# Mutational analysis of a nanobody against a LuxR-type helix-turn-helix protein

Target, an HTH luxR-type domain-containing protein from Anaerolineae: MSNSKTDTKIQMKLHLTPRQRQCLHLTARGLTAKATALHLGISERMVRMHLEGARLRLTAGSTAQAIYLATKMGII

Starting nanobody: QVQLVESGGGLVQAGGSLRLSCAASGSLSNILVRGWYRQAPGKQRELVAAIVLGSDLLYADSVKGRFTISRDNAKNTVYLQMNSLKPGDTAVYYCNLILRRSGEIYAYWGQGTQVTVSS

Modelled complex:
Amino acid sequence: MSNSKTDTKIQMKLHLTPRQRQCLHLTARGLTAKATALHLGISERMVRMHLEGARLRLTAGSTAQAIYLATKMGII
Amino acid sequence: QVQLVESGGGLVQAGGSLRLSCAASGSLSNILVRGWYRQAPGKQRELVAAIVLGSDLLYADSVKGRFTISRDNAKNTVYLQMNSLKPGDTAVYYCNLILRRSGEIYAYWGQGTQVTVSS
Repeated sequence: MSNSKTDTKIQMKLHLTPRQRQCLHLTARGLTAKATALHLGISERMVRMHLEGARLRLTAGSTAQAIYLATKMGII
Repeated sequence: QVQLVESGGGLVQAGGSLRLSCAASGSLSNILVRGWYRQAPGKQRELVAAIVLGSDLLYADSVKGRFTISRDNAKNTVYLQMNSLKPGDTAVYYCNLILRRSGEIYAYWGQGTQVTVSS
């Protein structure tokens, strides 16, 4: 469990959960959150939650920036 | 292990310039991203500029045309030249390296350096 007071000045392993990766990957292919939800068999709200989690894990200011970074780093 | 040391922050009047430096040491192979981030009180940390895979440059829209990221590989140092500074640029600036080690991806962060832009 992460703590909001946790110092981020040290080494941190950078990875996405399988669902975060799936949602980010499908979004990179041009699917909307609704279409991604239908494809994965989960709710649209859950897709948005996974995309937000991926964005925060990558320290990205937007989903587009998260997709760019994840692609260049080979995460998706 | 990797260590990052930022320097060059301080107080500057709006319209002024600062140059931030980030000296990196330790195990520095397989660097994927060299970046500068910033965080203002009460806000999320945001990407300011990055060198991606050694050649691609990425800038936040709010700093395009004013900030320039660069590097000196011989010194293992990353720079952020900040021109035409605005009060909205006030934040703690963090150096970041992202690298691949033994099949995993790790992010390393510096301690941060304060930049304060007075109006």

The site combined a target loop around Gln11 to Leu14 with a helical surface bearing Gln65, Tyr68, Lys72 and Met73. CDR3 ran along the loop, CDR2 met Tyr68 and Lys72, and both CDR1 and CDR3 reached Met73. Residues are numbered sequentially along each chain, not by an antibody scheme. All structures and changes in binding were computed, not measured. Each step mutated the current lead, initially the starting nanobody, and was compared with it.

## CDR2 and CDR3 across the site

The first step put tyrosine in place of Asp56 and asparagine in place of Leu58. Both original residues contacted target Tyr68, and Asp56 also formed a salt bridge with target Lys72. The pair was expected to reduce affinity sharply. No reliable pose emerged; losing the charge, the nonpolar contact or both could have been responsible.

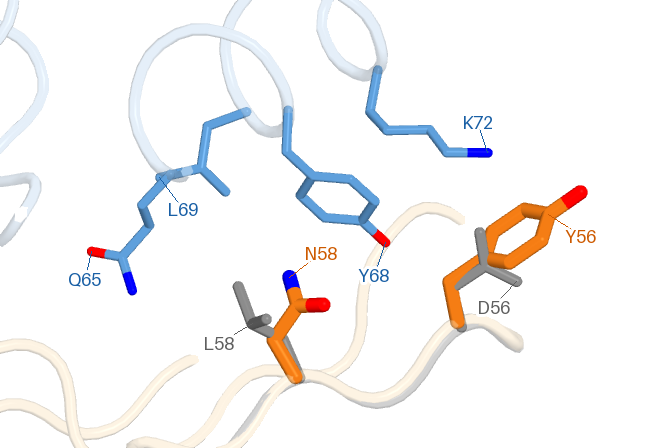
Tyr56 and Asn58 laid onto the earlier pose near target Tyr68 and Lys72, with old side chains gray, new ones orange and target residues blue. Only one of the repeated predictions is pictured each time, with dashes for its possible hydrogen bonds; some don't hold up in repeat predictions, and the text doesn't count them.

Next, lysine replaced binder Leu58, beside target Tyr68, and phenylalanine replaced Ala107, whose backbone hydrogen-bonded to that of target Met12. A large reduction in affinity was expected. The variant could not be placed with confidence, and the effects of added charge and added bulk were inseparable.

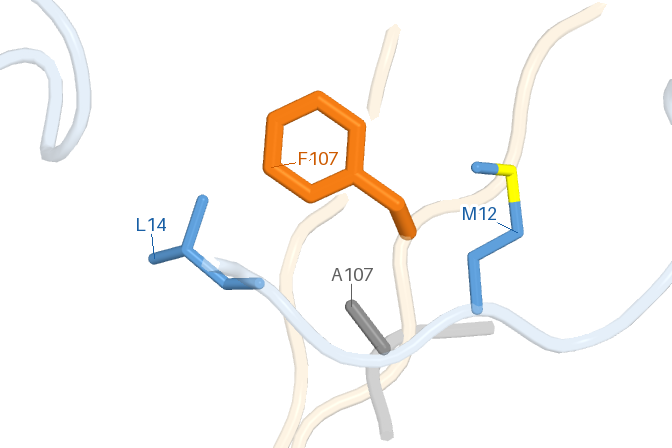
Phenylalanine in place of Ala107, near target Met12 and Leu14.

Glycine in place of Leu53 removed a side chain that rested against target Lys72. Expected affinity was essentially unchanged. Gly53 made no lasting contact, suggesting that the leucine had contributed little.

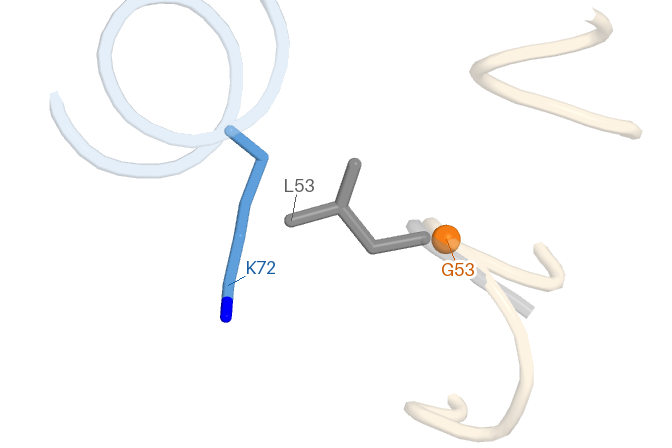
Glycine in place of Leu53, near target Lys72.

Proline was then tried in place of Tyr108, which lay against target Gln11 and hydrogen-bonded to it. This was expected to reduce affinity greatly, and the pose became uncertain. Proline restricts the backbone and lacks an amide hydrogen, so it may have distorted the adjoining stretch that paired with the target loop.

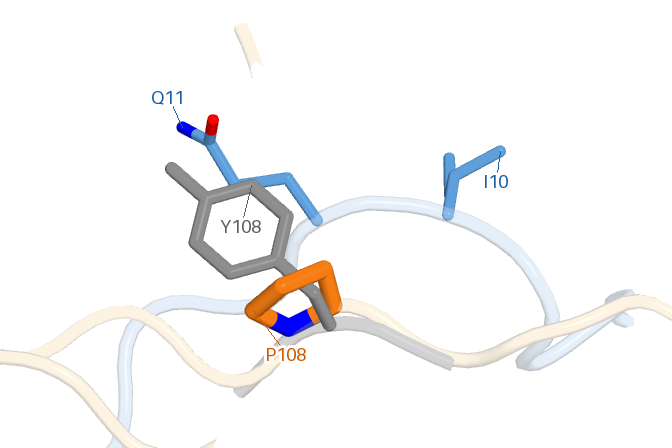
Pro108 laid onto the earlier pose, near target Ile10 and Gln11.

Histidine took the place of Arg100, a hydrogen-bond donor to the backbone of target Met73. Predicted affinity fell steeply. No dependable pose was obtained, but the shorter histidine plausibly could not reach the same carbonyl.

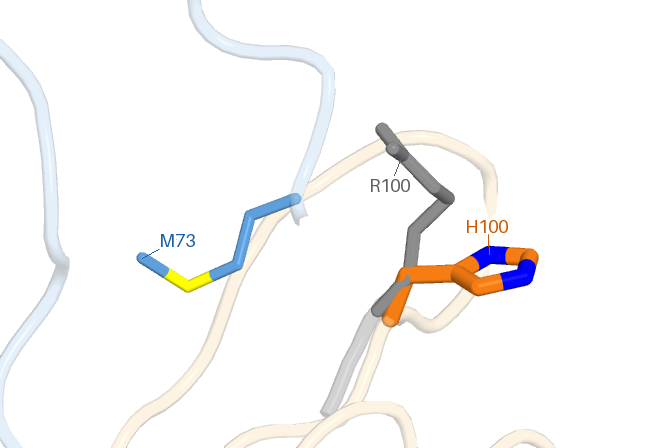
His100 laid onto the earlier pose, near target Met73.

Glutamate in place of Asp56 lengthened the acid that engaged target Tyr68 and Lys72. The mutation was expected to leave affinity about the same. Both the hydrogen bond and the salt bridge survived, so either length appeared acceptable.

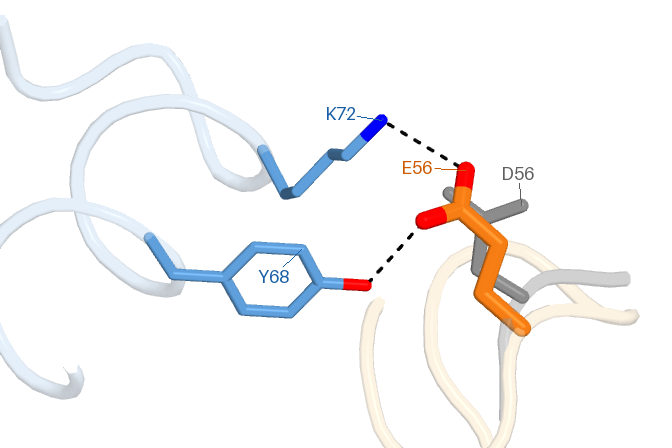
Glutamate in place of Asp56, near target Tyr68 and Lys72.

The following step put tryptophan in place of the same Asp56 and arginine in place of Tyr106, which lay against target Gln11 and Lys13. Together they were expected to reduce affinity severely, and no trustworthy pose remained. Tryptophan could not form the salt bridge, and arginine might have been repelled by Lys13, but neither was tested alone.

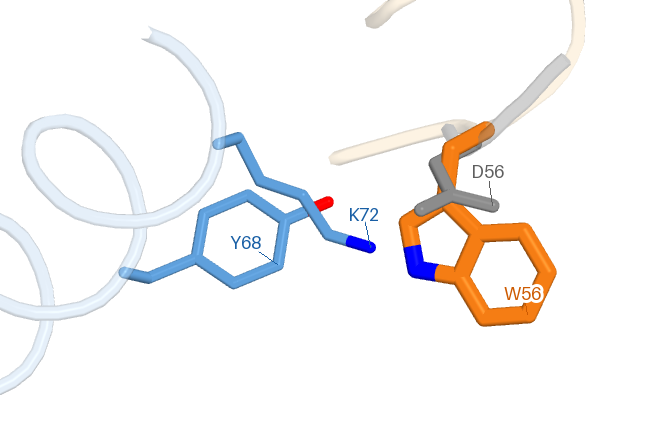
Trp56 laid onto the earlier pose, near target Tyr68 and Lys72.

Aspartate in place of Leu53 brought an acid to the contact with target Lys72. Affinity was expected to decline. Asp53 did form a salt bridge, but Val33 lost target Met73, and Ile105 lost target Met73 and Ile75. The new charge pair apparently did not repay these nonpolar losses, and the starting nanobody remained the current lead.

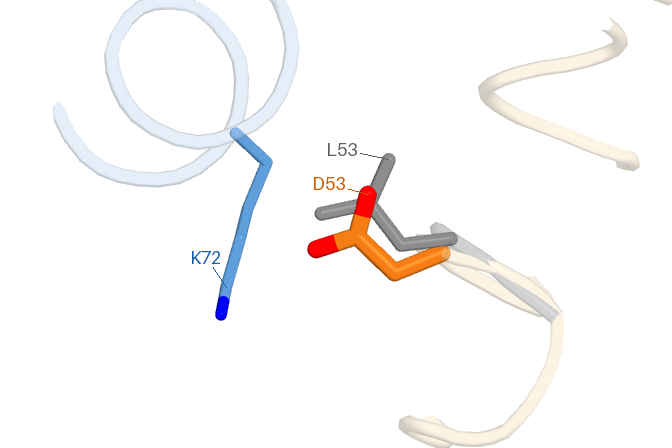
Aspartate in place of Leu53, near target Lys72.

## The Leu14–Met73 patch and its surroundings

Isoleucine replaced Leu57, which had no stable target contact, while arginine replaced Ile98, which touched target Leu14 and Met73. The combination was expected to enhance affinity and became the current lead. Arg98 kept those contacts and hydrogen-bonded to the backbone of target Leu58, while Ala107 gained contact with target Leu14. Ile57 stayed out of contact, making arginine's reach the likelier, though unproven, explanation.

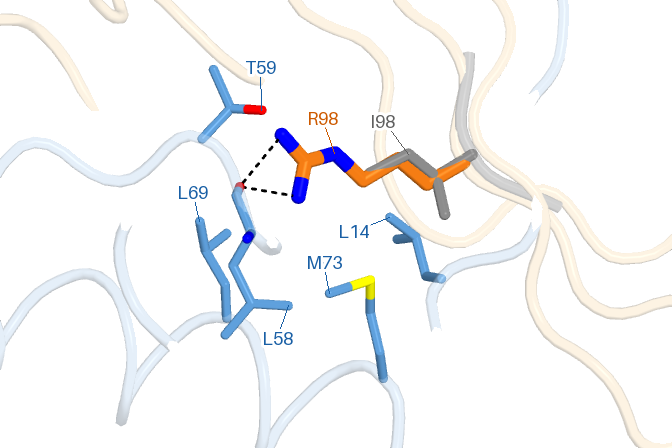
Arginine in place of Ile98, near target Leu14, Leu58 and Met73.

Phenylalanine in place of Tyr106 removed the hydroxyl from the ring beside target Gln11 and Lys13. Little change in affinity was expected. The ring kept both contacts, implying that the hydroxyl was dispensable.

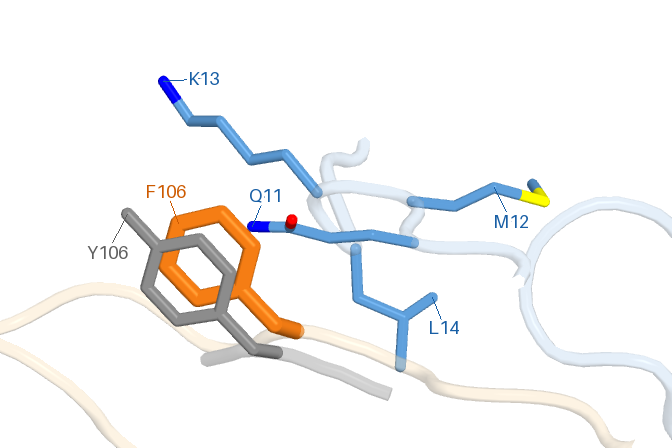
Phenylalanine in place of Tyr106, near target Gln11 and Lys13.

Glutamate in place of Tyr106 removed that ring entirely, and alanine in place of Val33 trimmed a contact with target Met73. The expected result was much weaker binding. The pose was unresolved; lost nonpolar surface at either position might have been the cause.

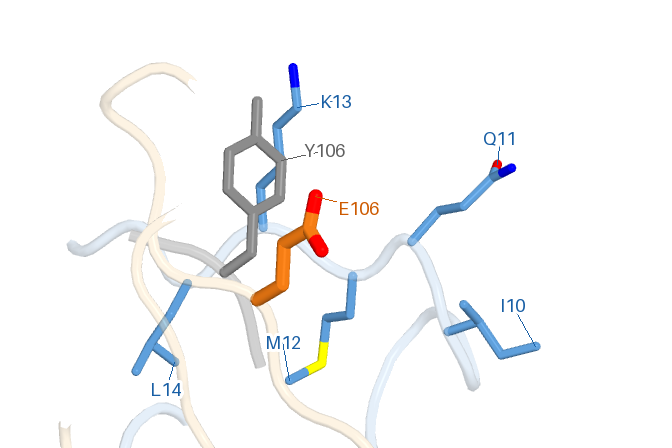
Glutamate in place of Tyr106, near target Gln11 and Lys13.

## The Tyr68–Lys72 face

Alanine was introduced in place of Val52, which sat against target Tyr68 and Lys72. This was expected to enhance affinity, and the variant became the current lead. Ala52 and Asp56 now hydrogen-bonded to Tyr68 through their backbones, replacing the Asp56 side-chain bond. Ala50 gained contact with Tyr68 and Asp56 lay closer against Lys72, although Leu53 lost Lys72 and Val33 lost target Met73. The smaller side chain probably let CDR2 settle closer to the helix.

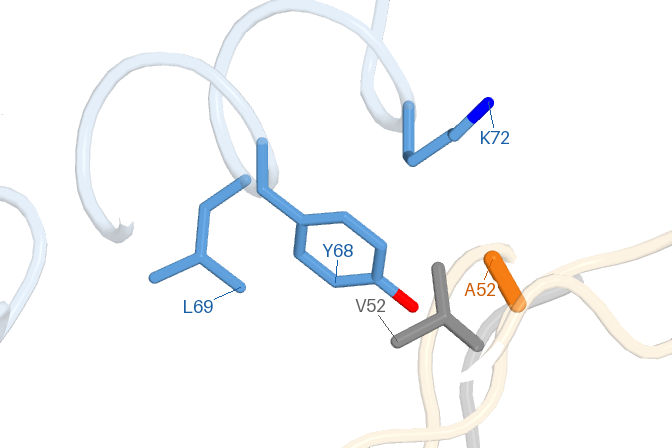
Alanine in place of Val52, near target Tyr68 and Lys72.

## CDR3 between the target's loop and helices

Valine then replaced Arg98, which by now touched target Leu14, Leu69 and Met73 and bonded to the backbone of target Leu58. The mutation was expected to reduce affinity. Val98 retained only Leu14 and Met73, presumably being too short to reach the others.

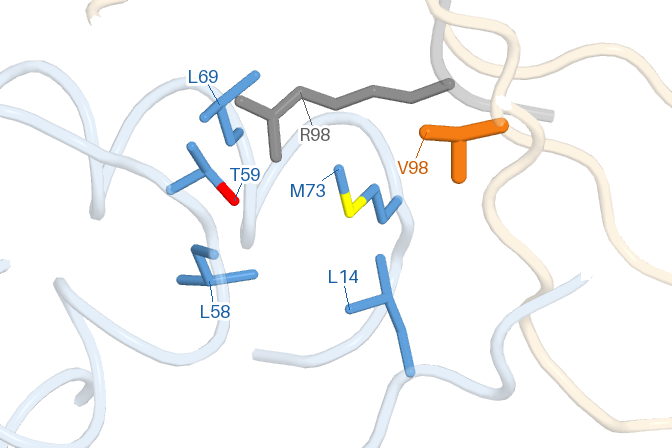
Valine in place of Arg98, near target Leu14, Leu58, Leu69 and Met73.

Glycine in place of Tyr108 deleted the side chain bonded to target Gln11. Predicted affinity held roughly steady. Gly108 only grazed target Ile10 and Gln11, Arg98 lost target Leu69, and Ile105 lost target Ile75. The tyrosine therefore seemed unnecessary, pointing to backbone geometry as proline's problem.

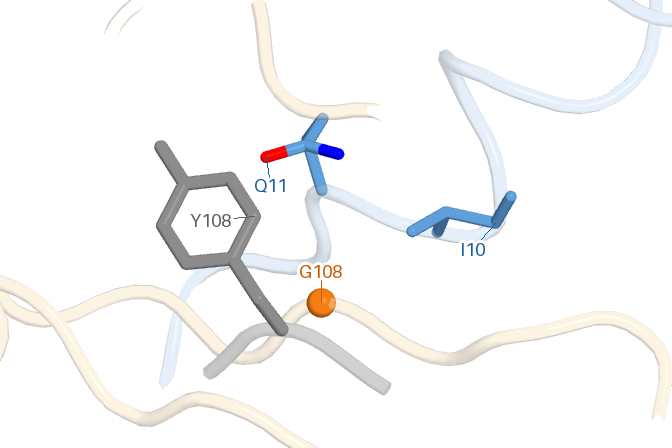
Glycine in place of Tyr108, near target Ile10 and Gln11.

Asparagine replaced Leu32, next to target Met73, and alanine replaced Arg98, which spanned target Leu14, Leu58, Leu69 and Met73. No appreciable change in affinity was expected. Ala98 kept only Met73, but new hydrogen bonds joined Asn32 to the target Lys72 backbone, Arg100 to the target Gly74 backbone and Ala50 to target Tyr68. These gains may have offset the losses.

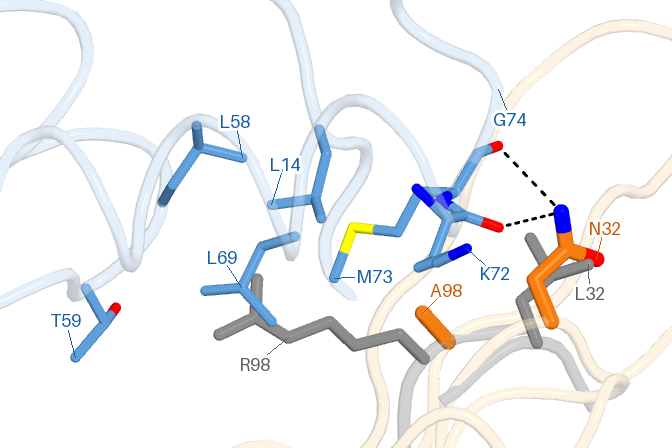
Asn32 and Ala98 in place of leucine and arginine, near target Leu14, Lys72 and Met73.

Threonine in place of Tyr108 again removed the ring beside target Gln11. Affinity was expected to rise, making this the current lead. Thr108 merely brushed target Ile10 and Gln11, while binder Leu58, Arg98 and Ile105 lost target Gln65, Leu69 and Ile75, respectively. The contacts did not explain the gain, though threonine's preference for extended backbones might have helped.

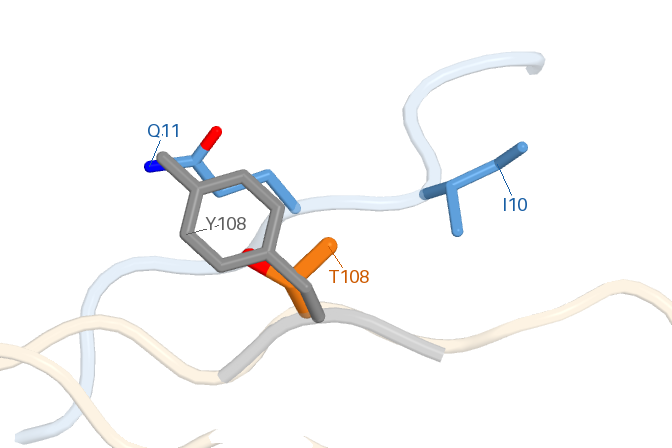
Threonine in place of Tyr108, near target Ile10 and Gln11.

Tryptophan then replaced Ile105, which touched target Leu14 and Met73, and methionine replaced Tyr106, which lined target Gln11 to Lys13. The pair was expected to reduce affinity. Trp105 kept the backbone pairing with Leu14 but lay against target Met73 to Ile75, and Met106 lost Gln11. Trp105 also bonded to the Met73 backbone, while Arg100 lost its bond there and Arg98 lost Leu14. The bulky ring may have displaced useful neighbors, although methionine could share responsibility.

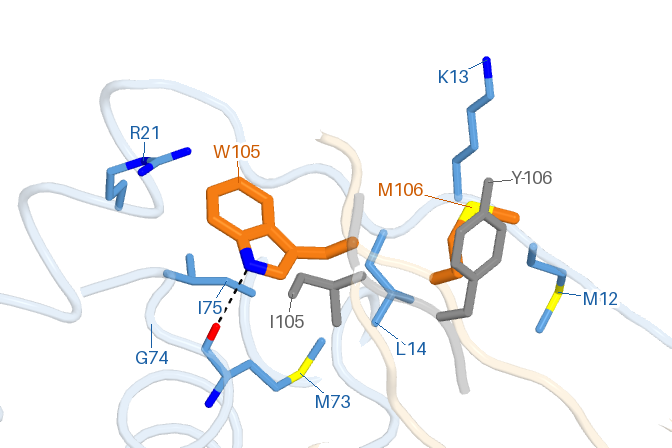
Trp105 and Met106 in place of isoleucine and tyrosine, near target Lys13, Leu14 and Met73.

Glycine in place of Leu53, now out of contact, was combined with tryptophan in place of Arg98, which touched target Leu14 and Met73 and bonded to target Leu58. An enhancement of affinity was expected, and both mutations were carried forward. Trp98 exchanged the hydrogen bond for close contact with target Leu58 while keeping Leu14 and Met73, and the binder's own Leu58 regained target Gln65. Gly53 touched nothing and had been neutral earlier, so a better-filled hydrophobic patch was the probable reason.

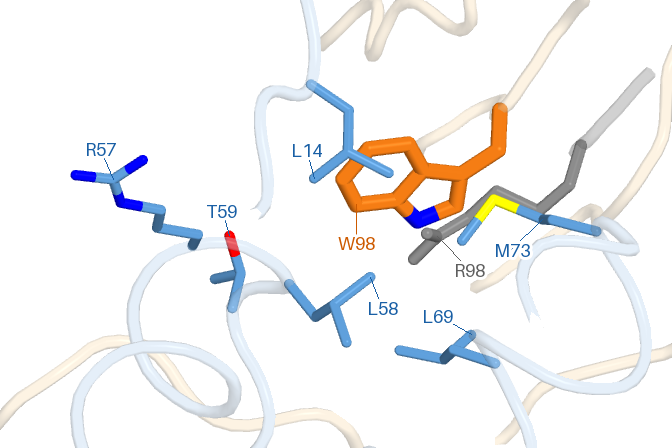
Tryptophan in place of Arg98, near target Leu14, Leu58 and Met73.

Arginine was then restored in place of Trp98 at that patch, with glutamate in place of Asp56 beside target Tyr68 and Lys72. This step was expected to reduce affinity. Glu56 preserved the aspartate's contacts, whereas Arg98 traded nonpolar contact with target Leu58 for the backbone bond. Since glutamate had been neutral before, losing tryptophan was the likelier cause.

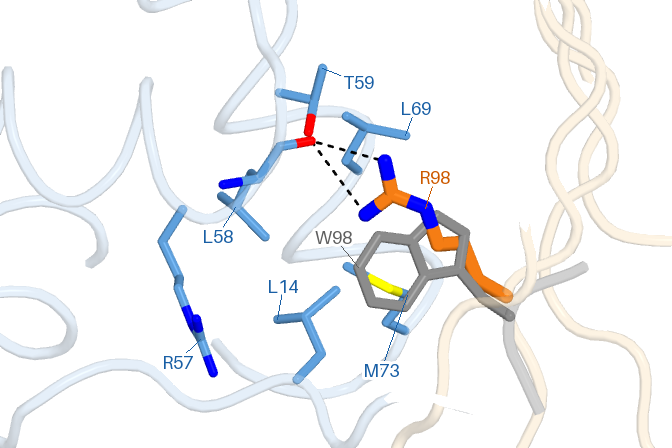
Arginine in place of Trp98, near target Leu14, Leu58 and Met73.

## The complete interface

The best design carried Ala52, Gly53, Ile57, Trp98 and Thr108. Its interface was modelled with confidence, and its affinity was expected to far exceed that of the starting nanobody.

Final nanobody: QVQLVESGGGLVQAGGSLRLSCAASGSLSNILVRGWYRQAPGKQRELVAAIAGGSDILYADSVKGRFTISRDNAKNTVYLQMNSLKPGDTAVYYCNLWLRRSGEIYATWGQGTQVTVSS

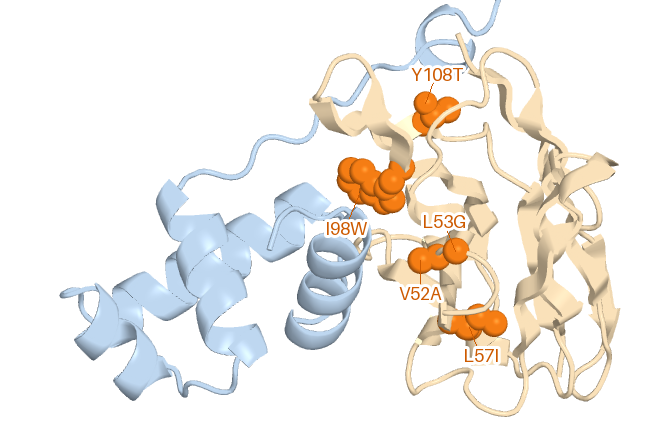
The final complex, with the target pale blue, the binder pale orange and side chains that differ from the start as orange spheres.

The predictions favored a large hydrophobic side chain at binder position 98, against target Leu14, Leu58 and Met73, with tryptophan preferred to arginine and arginine to valine. In CDR3 they also favored backbone pairing of Ile105 and Ala107 with the target loop, an aromatic ring at 106, arginine at 100 and threonine at 108. In CDR2 they favored a small residue at 52, bringing the backbone to target Tyr68, and either acid at 56 for target Lys72. Position 53 needed no side chain.

They argued against proline at 108, histidine at 100 and aspartate at 53, despite its salt bridge. Aromatics at 56, polar residues at binder position 58, charges at 106 and extra bulk at 105 or 107 also fared poorly, but only in paired mutations, so those cautions were less certain.